Student: The target is the UPF0200 protein ENU80_02065 from a Candidatus Bathyarchaeota archaeon: MINMENKKLIAIVGMPGSGKSLVSKAAINLNLPVYSCGDVIREEAIKKGLSLTHENLSKIMIEIREKNGAAAVVKKLIPKIMMDNKEVAVVEGVRSRAEVEELKKHFKNVKILAIHASPKVRFERLKMRSREDDPKTYEEFSSRDEKELKLGIGEVIALADKMIINEDLIENFFLKALNILKEIKENE

The starting design is a 64-residue minibinder: MKKPAFNEEALSEIERLLDAGKENAAIKLVTEILESSASRGTPAQRRILKSLFSRIASKFDDFD

Predicted structure:
């Protein structure tokens, strides 16, 4: 049967615009299964017949936590992770110590990988991306950061086991992500 | 079989894969190029690669 001590989790955390999704793509390239907190929210939106807009997903994210607590999203992922027979898995989009604690109740070996970029760099990336729901002003950007900080993401980042600073060339960042994921995967 | 190189043909293939919705294949090819030829890209090729990486980033990479 499933042994809670046999599977290692790598939890990826970072502020908006830090580059978390590219780290997830690096993990996929290493054949590591990736379980996304955002996918839980998207699945709920699809079940409700809602479009996957930032506004709809934000409302569902809040609704789930109001109904089922601060760890609600990771709680939906945990059974899926346990059914997977891979020795290492990645969880992307962790936002609070409550979520980290919930993972640690089920998995003996949880490593936190934080992705950091300065607010200026993250703002410039989001502006260049220019999605309809991306901030147009620094005030809008800063307000979004405050929402993430109120969820508790700053504590998770500050207490991470490893950190990648993403302020260099994107290809250098991707190679760093590959290398650090290999390192975490191979270490006890 | 053939080792990809950091050139216009490889970058065009990555773009073709992305246009066809084959994101994981595009990521695999990008990885092979970067690991085999990291010191050979021109600034122009690196700018194109940055644009392609922006396309392969998840639309939800910083959302929740």
């Amino acid at each position: 049967m499933i042994n809670m001590e046999n599977k290692k989790l790598i939890a990826i955390v970072g502020m908006p615009g830090s580059g978390k999704s590219l780290v997830s793509k690096a993990a996929i390239n290493l054949n590591l299964p990736v379980y996304s907190c955002g996918d839980v929210i998207r699945e709920e939106a699809i079940k409700k017949g809602l479009s996957l807009t930032h506004e709809n997903l934000s409302k569902i994210m809040i609704e789930i936590r109001e109904k089922n607590g601060a760890a609600a999203v990771v709680k939906k992922l945990i059974p899926k992770i346990m059914m997977d027979n891979k020795e290492v898995a990645v969880v992307e989009g962790v936002r609070s110590r409550a979520e980290v604690e919930e993972l640690k109740k089920h998995f003996k070996n949880v490593k936190i990988l934080a992705i950091h970029a300065s607010p200026k760099v993250r703002f410039e990336r989001l502006k260049m991306r220019s999605r309809e729901d991306d901030p147009k002003t620094y005030e809008e950007f800063s307000s979004r950061d405050e929402k993430e900080l109120k969820l508790g993401i700053g504590e998770v980042i500050a207490l991470a086991d490893k950190m990648i600073i993403n302020e260099d060339l994107i290809e250098n960042f991707f190679l760093k992500a590959l290398n650090i994921l290999k390192e975490i995967k191979e270490n006890e | 079989m053939k080792k990809p190189a950091f050139n216009e043909e490889a970058l065009s293939e990555i773009e073709r894969l992305l246009d066809a919705g084959k994101e994981n294949a595009a990521i695999k090819l990008v990885t092979e190029i970067l690991e085999s030829s990291a010191s050979r890209g021109t600034p122009a090729q690196r700018r194109i690669l940055k644009s392609l990486f922006s396309r392969i980033a998840s639309k939800f990479d910083d959302f929740d």

How does it sit on the target?

Tutor: All the structures and binding effects here are computed predictions, not measurements. The binder's second helix rests I27, T31 and L34 against target K25, N29, E171, L175 and L178. From its third helix, F53 meets target L22, I170, E171 and F174. In its acidic tail, D61, D62 and D64 form salt bridges with target R129, K20 and R95, respectively. This design is our first parent sequence, meaning the best so far, against which each step is judged.

Student: Should I prioritize D61N when choosing which binders to make?

Tutor: No particular reason; predicted binding is about the same, so the parent sequence stays. Removing this tail charge trades the salt bridge with target R129 for a faint touch on R131. New contacts, from binder I27 to target F174 and binder F60 to target S21, may compensate.

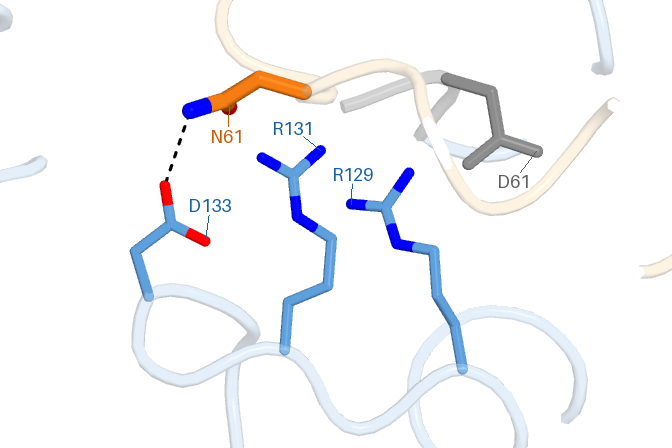
D61N near target R129 and R131, with the old binder laid onto the new pose, the old side chain gray, the new one orange and target residues blue. Dashes in these pictures mark polar contacts in a single prediction; the text goes by what most predictions agree on, which may be fewer bonds.

Student: If the parent sequence acquires T31Y, which way does binding move?

Tutor: Sharply downward, by prediction, so we leave it out. T31, in the second helix, fits against target N29 and L178. With tyrosine there is no reliable pose to inspect, but the ring is plausibly too large for that space.

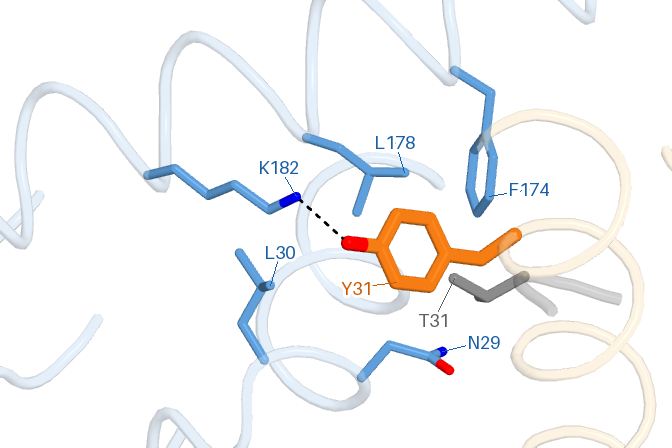
T31Y beside target N29, F174 and L178.

Student: Does I27Y strengthen or weaken the complex?

Tutor: It is predicted to weaken it greatly, and I27 stays. The isoleucine lies against target K25, a helical turn from binder T31. This variant cannot be placed with confidence either, so crowding on this helix face is only an inference.

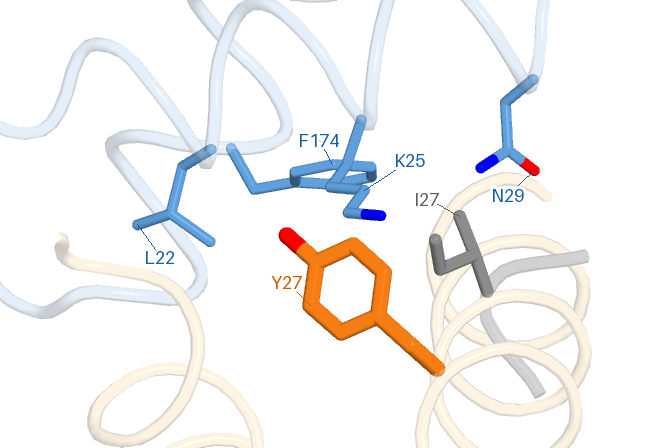
I27Y beside target L22, K25, N29 and F174.

Student: Can you tell me whether F63T improves affinity?

Tutor: No, predicted affinity is steady, and the mutation is not kept. In the tail, F63 leans on target L57, whereas threonine only grazes target R42 and R95. That ring contact seems dispensable.

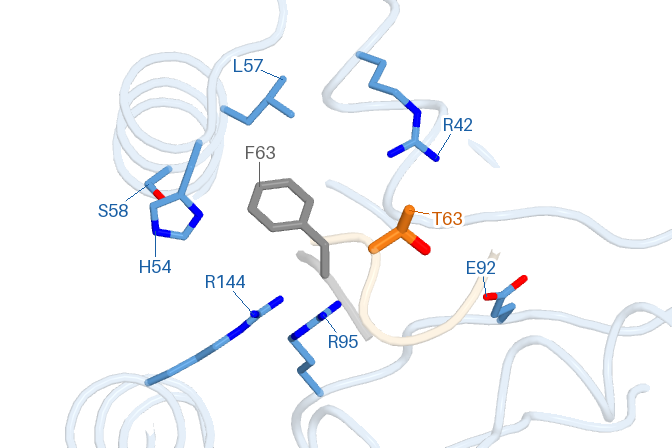
F63T with target R42, L57 and R95.

Student: Should I prioritize D61P together with F63Y?

Tutor: There is no particular reason to; modelled binding hardly changes, and neither is kept. Proline gives up the salt bridge to target R129 and rests on R42. Tyrosine leaves target L57 for H54, D133 and R144, hydrogen-bonding to H54. The tail apparently finds different partners without a net benefit.

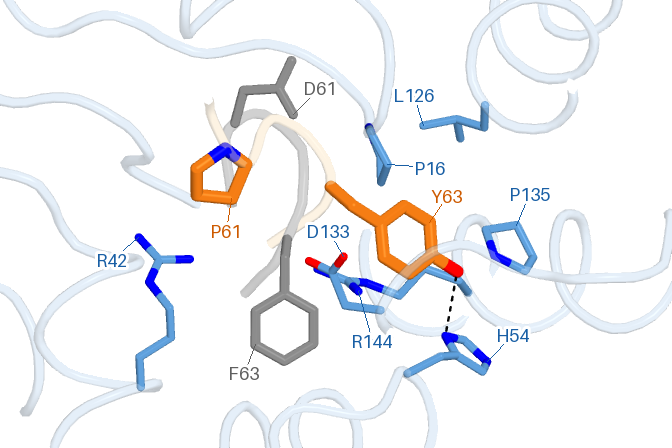
D61P and F63Y with target R42, H54, D133 and R144.

Student: Suppose the next step adds N24D and R46E. Where does binding go?

Tutor: Probably nowhere; the prediction is flat, and the parent sequence stands. N24, in the second helix, only brushes target I28, while aspartate forms a salt bridge with target K25. In the third helix, R46 grazes target E171 and glutamate finds no lasting partner. A salt bridge can add little when its charges are already well served by water.

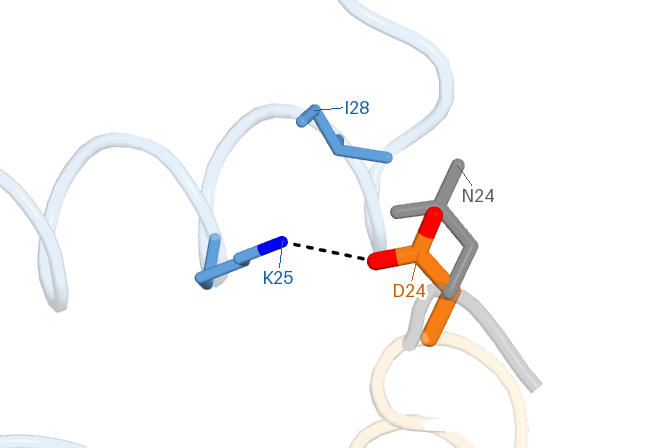
N24D near target K25 and I28.

Student: Do T31A and K50R together strengthen or weaken the complex?

Tutor: They strengthen it in the prediction, and both enter the parent sequence. Alanine only skims target N29, F174 and L178, where threonine presses on N29 and L178. In the third helix, K50 contacts target I170; arginine also reaches L169 and forms a salt bridge with E171. Binder V30 now meets target F174 too. Either the smaller residue or the new charge pair could be responsible, since neither is tried alone.

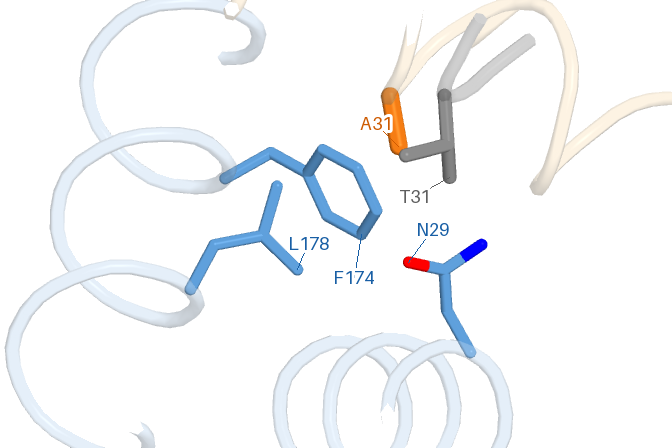
T31A beside target N29, F174 and L178.

Student: Does M1F improve affinity?

Tutor: No, computed affinity holds level, so M1 remains. Neither methionine nor phenylalanine makes lasting contact with the target from the binder's N-terminus.

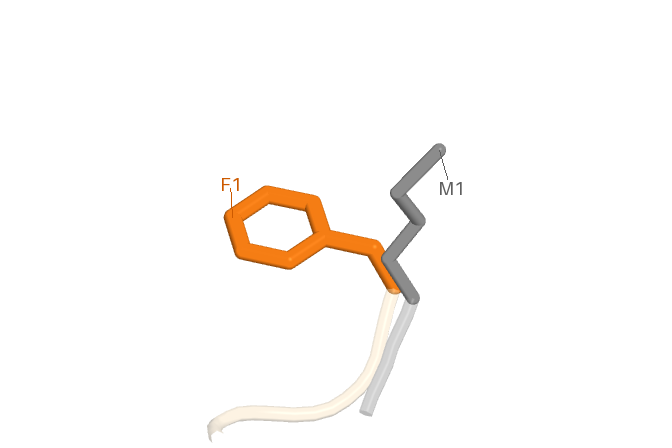
M1F, with no target residue close enough to draw.

Student: Is F53L one to prioritize?

Tutor: Yes; predicted binding rises, and it joins the parent sequence. Leucine keeps the ring's contacts with target I170, E171 and F174 but lets go of L22, while binder A31 settles onto target L178. A smaller hydrophobic side chain may let the helices seat more closely.

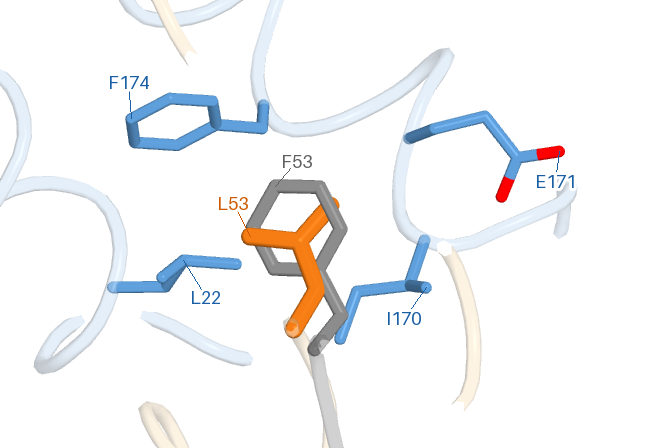
F53L among target L22, I170, E171 and F174.

Student: If the parent sequence acquires F60L, which direction does binding take?

Tutor: Upward, the prediction says, and we carry it forward. At the start of the tail, F60 only brushes target R129 and R131. Leucine nestles against target S21, L22 and K25, with backbone hydrogen bonds to those two arginines, and binder D61 gains one to target S21. Leucine seems to fit a site that the ring uses poorly.

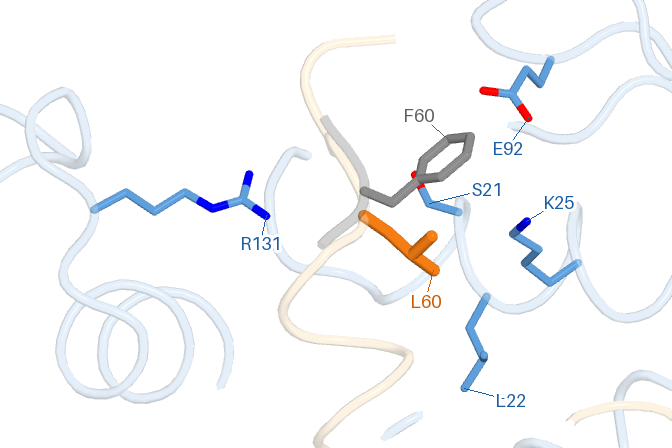
F60L with target S21, L22, K25 and R131.

Student: Do V30W and R46W strengthen or weaken the complex?

Tutor: They are expected to weaken it severely, and both are dropped. V30 touches target F174, and tryptophan adds E171, but binder L34 and L53 lose E171 and binder E35 loses target L178. W46 gives up arginine's slight touch on target E171. I suspect W30 wedges the helices away from the target, though this step does not isolate it.

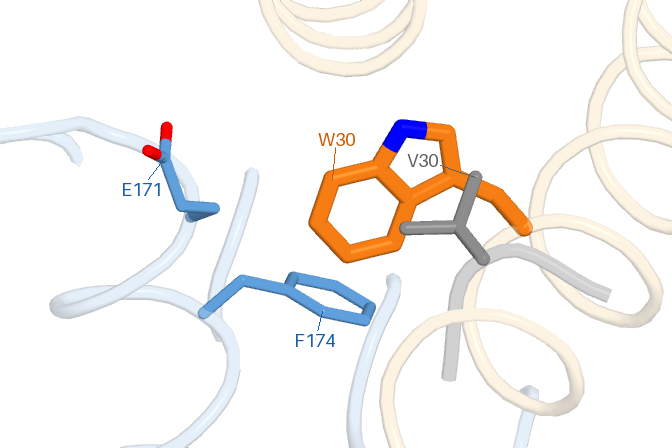
V30W beside target E171 and F174.

Student: Can you tell me whether L53Y improves affinity?

Tutor: No, predicted affinity drops steeply, so L53 keeps its place on target I170, E171 and F174. Tyrosine yields no trustworthy pose. Since leucine also outperforms phenylalanine, ring bulk may be unwelcome here, and burying a hydroxyl could cost more still.

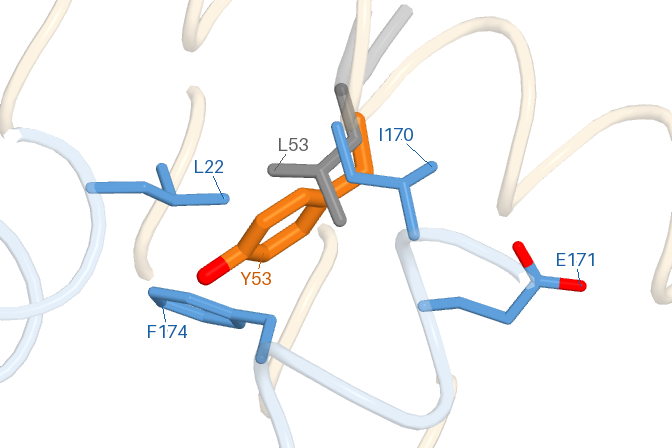
L53Y laid onto the earlier design's pose, near target I170, E171 and F174.

Student: Should I prioritize K59R?

Tutor: No particular reason; predicted binding is about unchanged, and K59 stays. At the end of the third helix, either residue makes a backbone hydrogen bond to target R131, which probably depends little on the side chain.

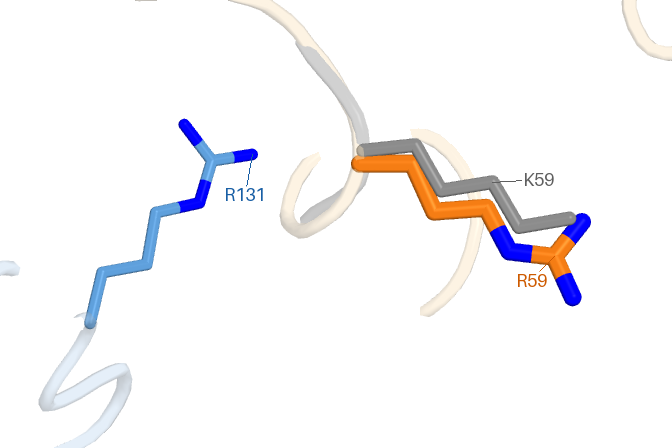
K59R next to target R131.

Student: With I27S and L60W added, where does binding move?

Tutor: Far downward in the prediction, so neither is kept. Serine hydrogen-bonds to target N29 but loses isoleucine's packing against K25 and F174. Tryptophan leaves leucine's site on target S21, L22 and K25, and merely grazes R42, L52 and R131. Two hydrophobic anchors go at once, and either loss could explain the drop.

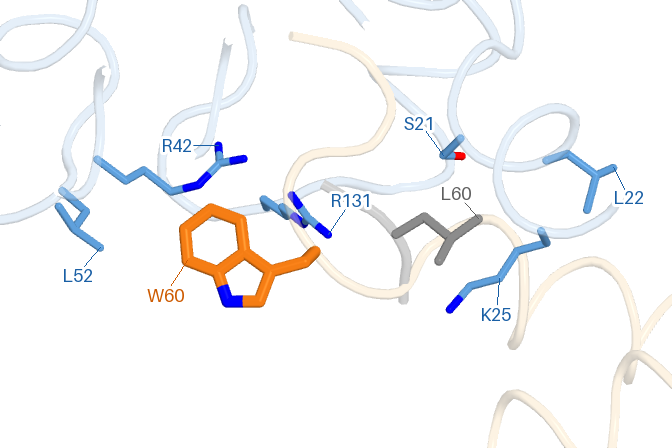
L60W with target S21, L22, K25, R42, L52 and R131.

Student: Does E23K with L60F strengthen or weaken the complex?

Tutor: The modelled complex is much weaker, and the parent sequence stands. In the second helix, E23 lightly touches target K25; lysine has no stable contact and might be repelled. F60 retains only target K25 among leucine's partners, and binder K59 and D61 lose backbone hydrogen bonds to the target. This agrees with the earlier preference for L60, although E23K may contribute.

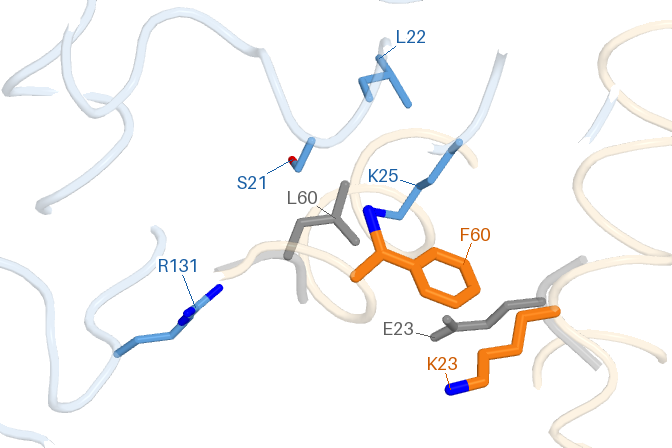
L60F and E23K with target S21, L22, K25 and R131.

Student: Do S54E and D64T improve affinity?

Tutor: Yes, predicted affinity improves, and both are carried forward. In the third helix, E54 rests on target I170, which serine scarcely reaches. D64 has several polar contacts, including a salt bridge to target R42, but lies near the like-charged target E92; threonine simply sits against target G38. Binder D62 gains hydrogen bonds to the backbone of target S18 and G19. Relieved repulsion, a better seated tail or the added packing could each help.

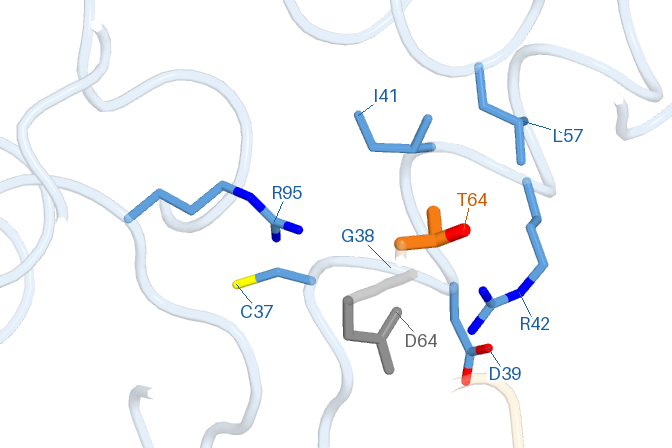
D64T with target G38, D39, R42 and R95.

Student: Should I prioritize N24D with F63I?

Tutor: Not especially; expected binding is about the same, so neither is adopted. N24's hydrogen bond to target K25 becomes a salt bridge. F63 now lies on target P16, L126 and R129; isoleucine keeps P16 and L126 and adds a backbone hydrogen bond to R95. Binder D62 loses its salt bridge to target K20, so gains and losses may cancel.

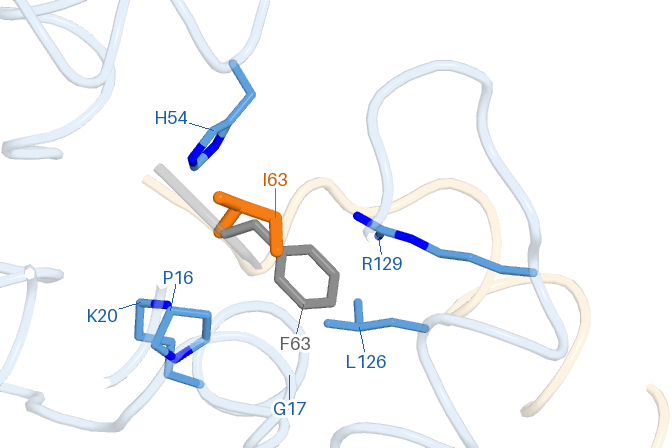
F63I with target P16, K20, L126 and R129.

Student: Which design comes out best overall?

Tutor: The one carrying T31A, K50R, F53L, S54E, F60L and D64T. It is predicted to bind far better than the start, with a confidently modelled interface: MKKPAFNEEALSEIERLLDAGKENAAIKLVAEILESSASRGTPAQRRILRSLLERIASKLDDFT

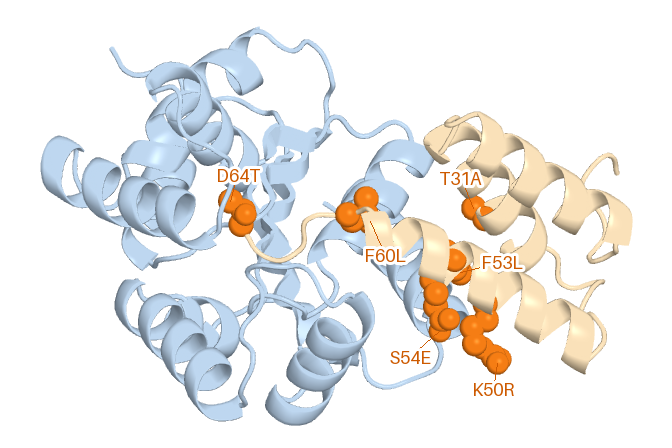
The final complex, with the target pale blue, the binder pale orange and side chains that differ from the start as orange spheres.

Student: What does this target want from a binder?

Tutor: The predictions favor compact hydrophobic side chains. The clearest cases are binder L53 against target I170, E171 and F174, and binder L60 against target S21, L22 and K25. Binder I27, V30 and A31 extend that surface across target K25, F174 and L178.

Around this core, the favored design pairs binder R50 with target E171 and binder E35 with target K182. It sets the acidic binder D62 against the target backbone from G17 to S21, and ends in a neutral T64. None of those polar features is tested alone, and binder positions 61 and 63 tolerate several replacements.

Above all, the predictions favor avoiding large aromatics on the binder's contact face: tyrosine at 27, 31 or 53, phenylalanine at 53 or 60, and, less certainly because they come with other mutations, tryptophan at 30 or 60.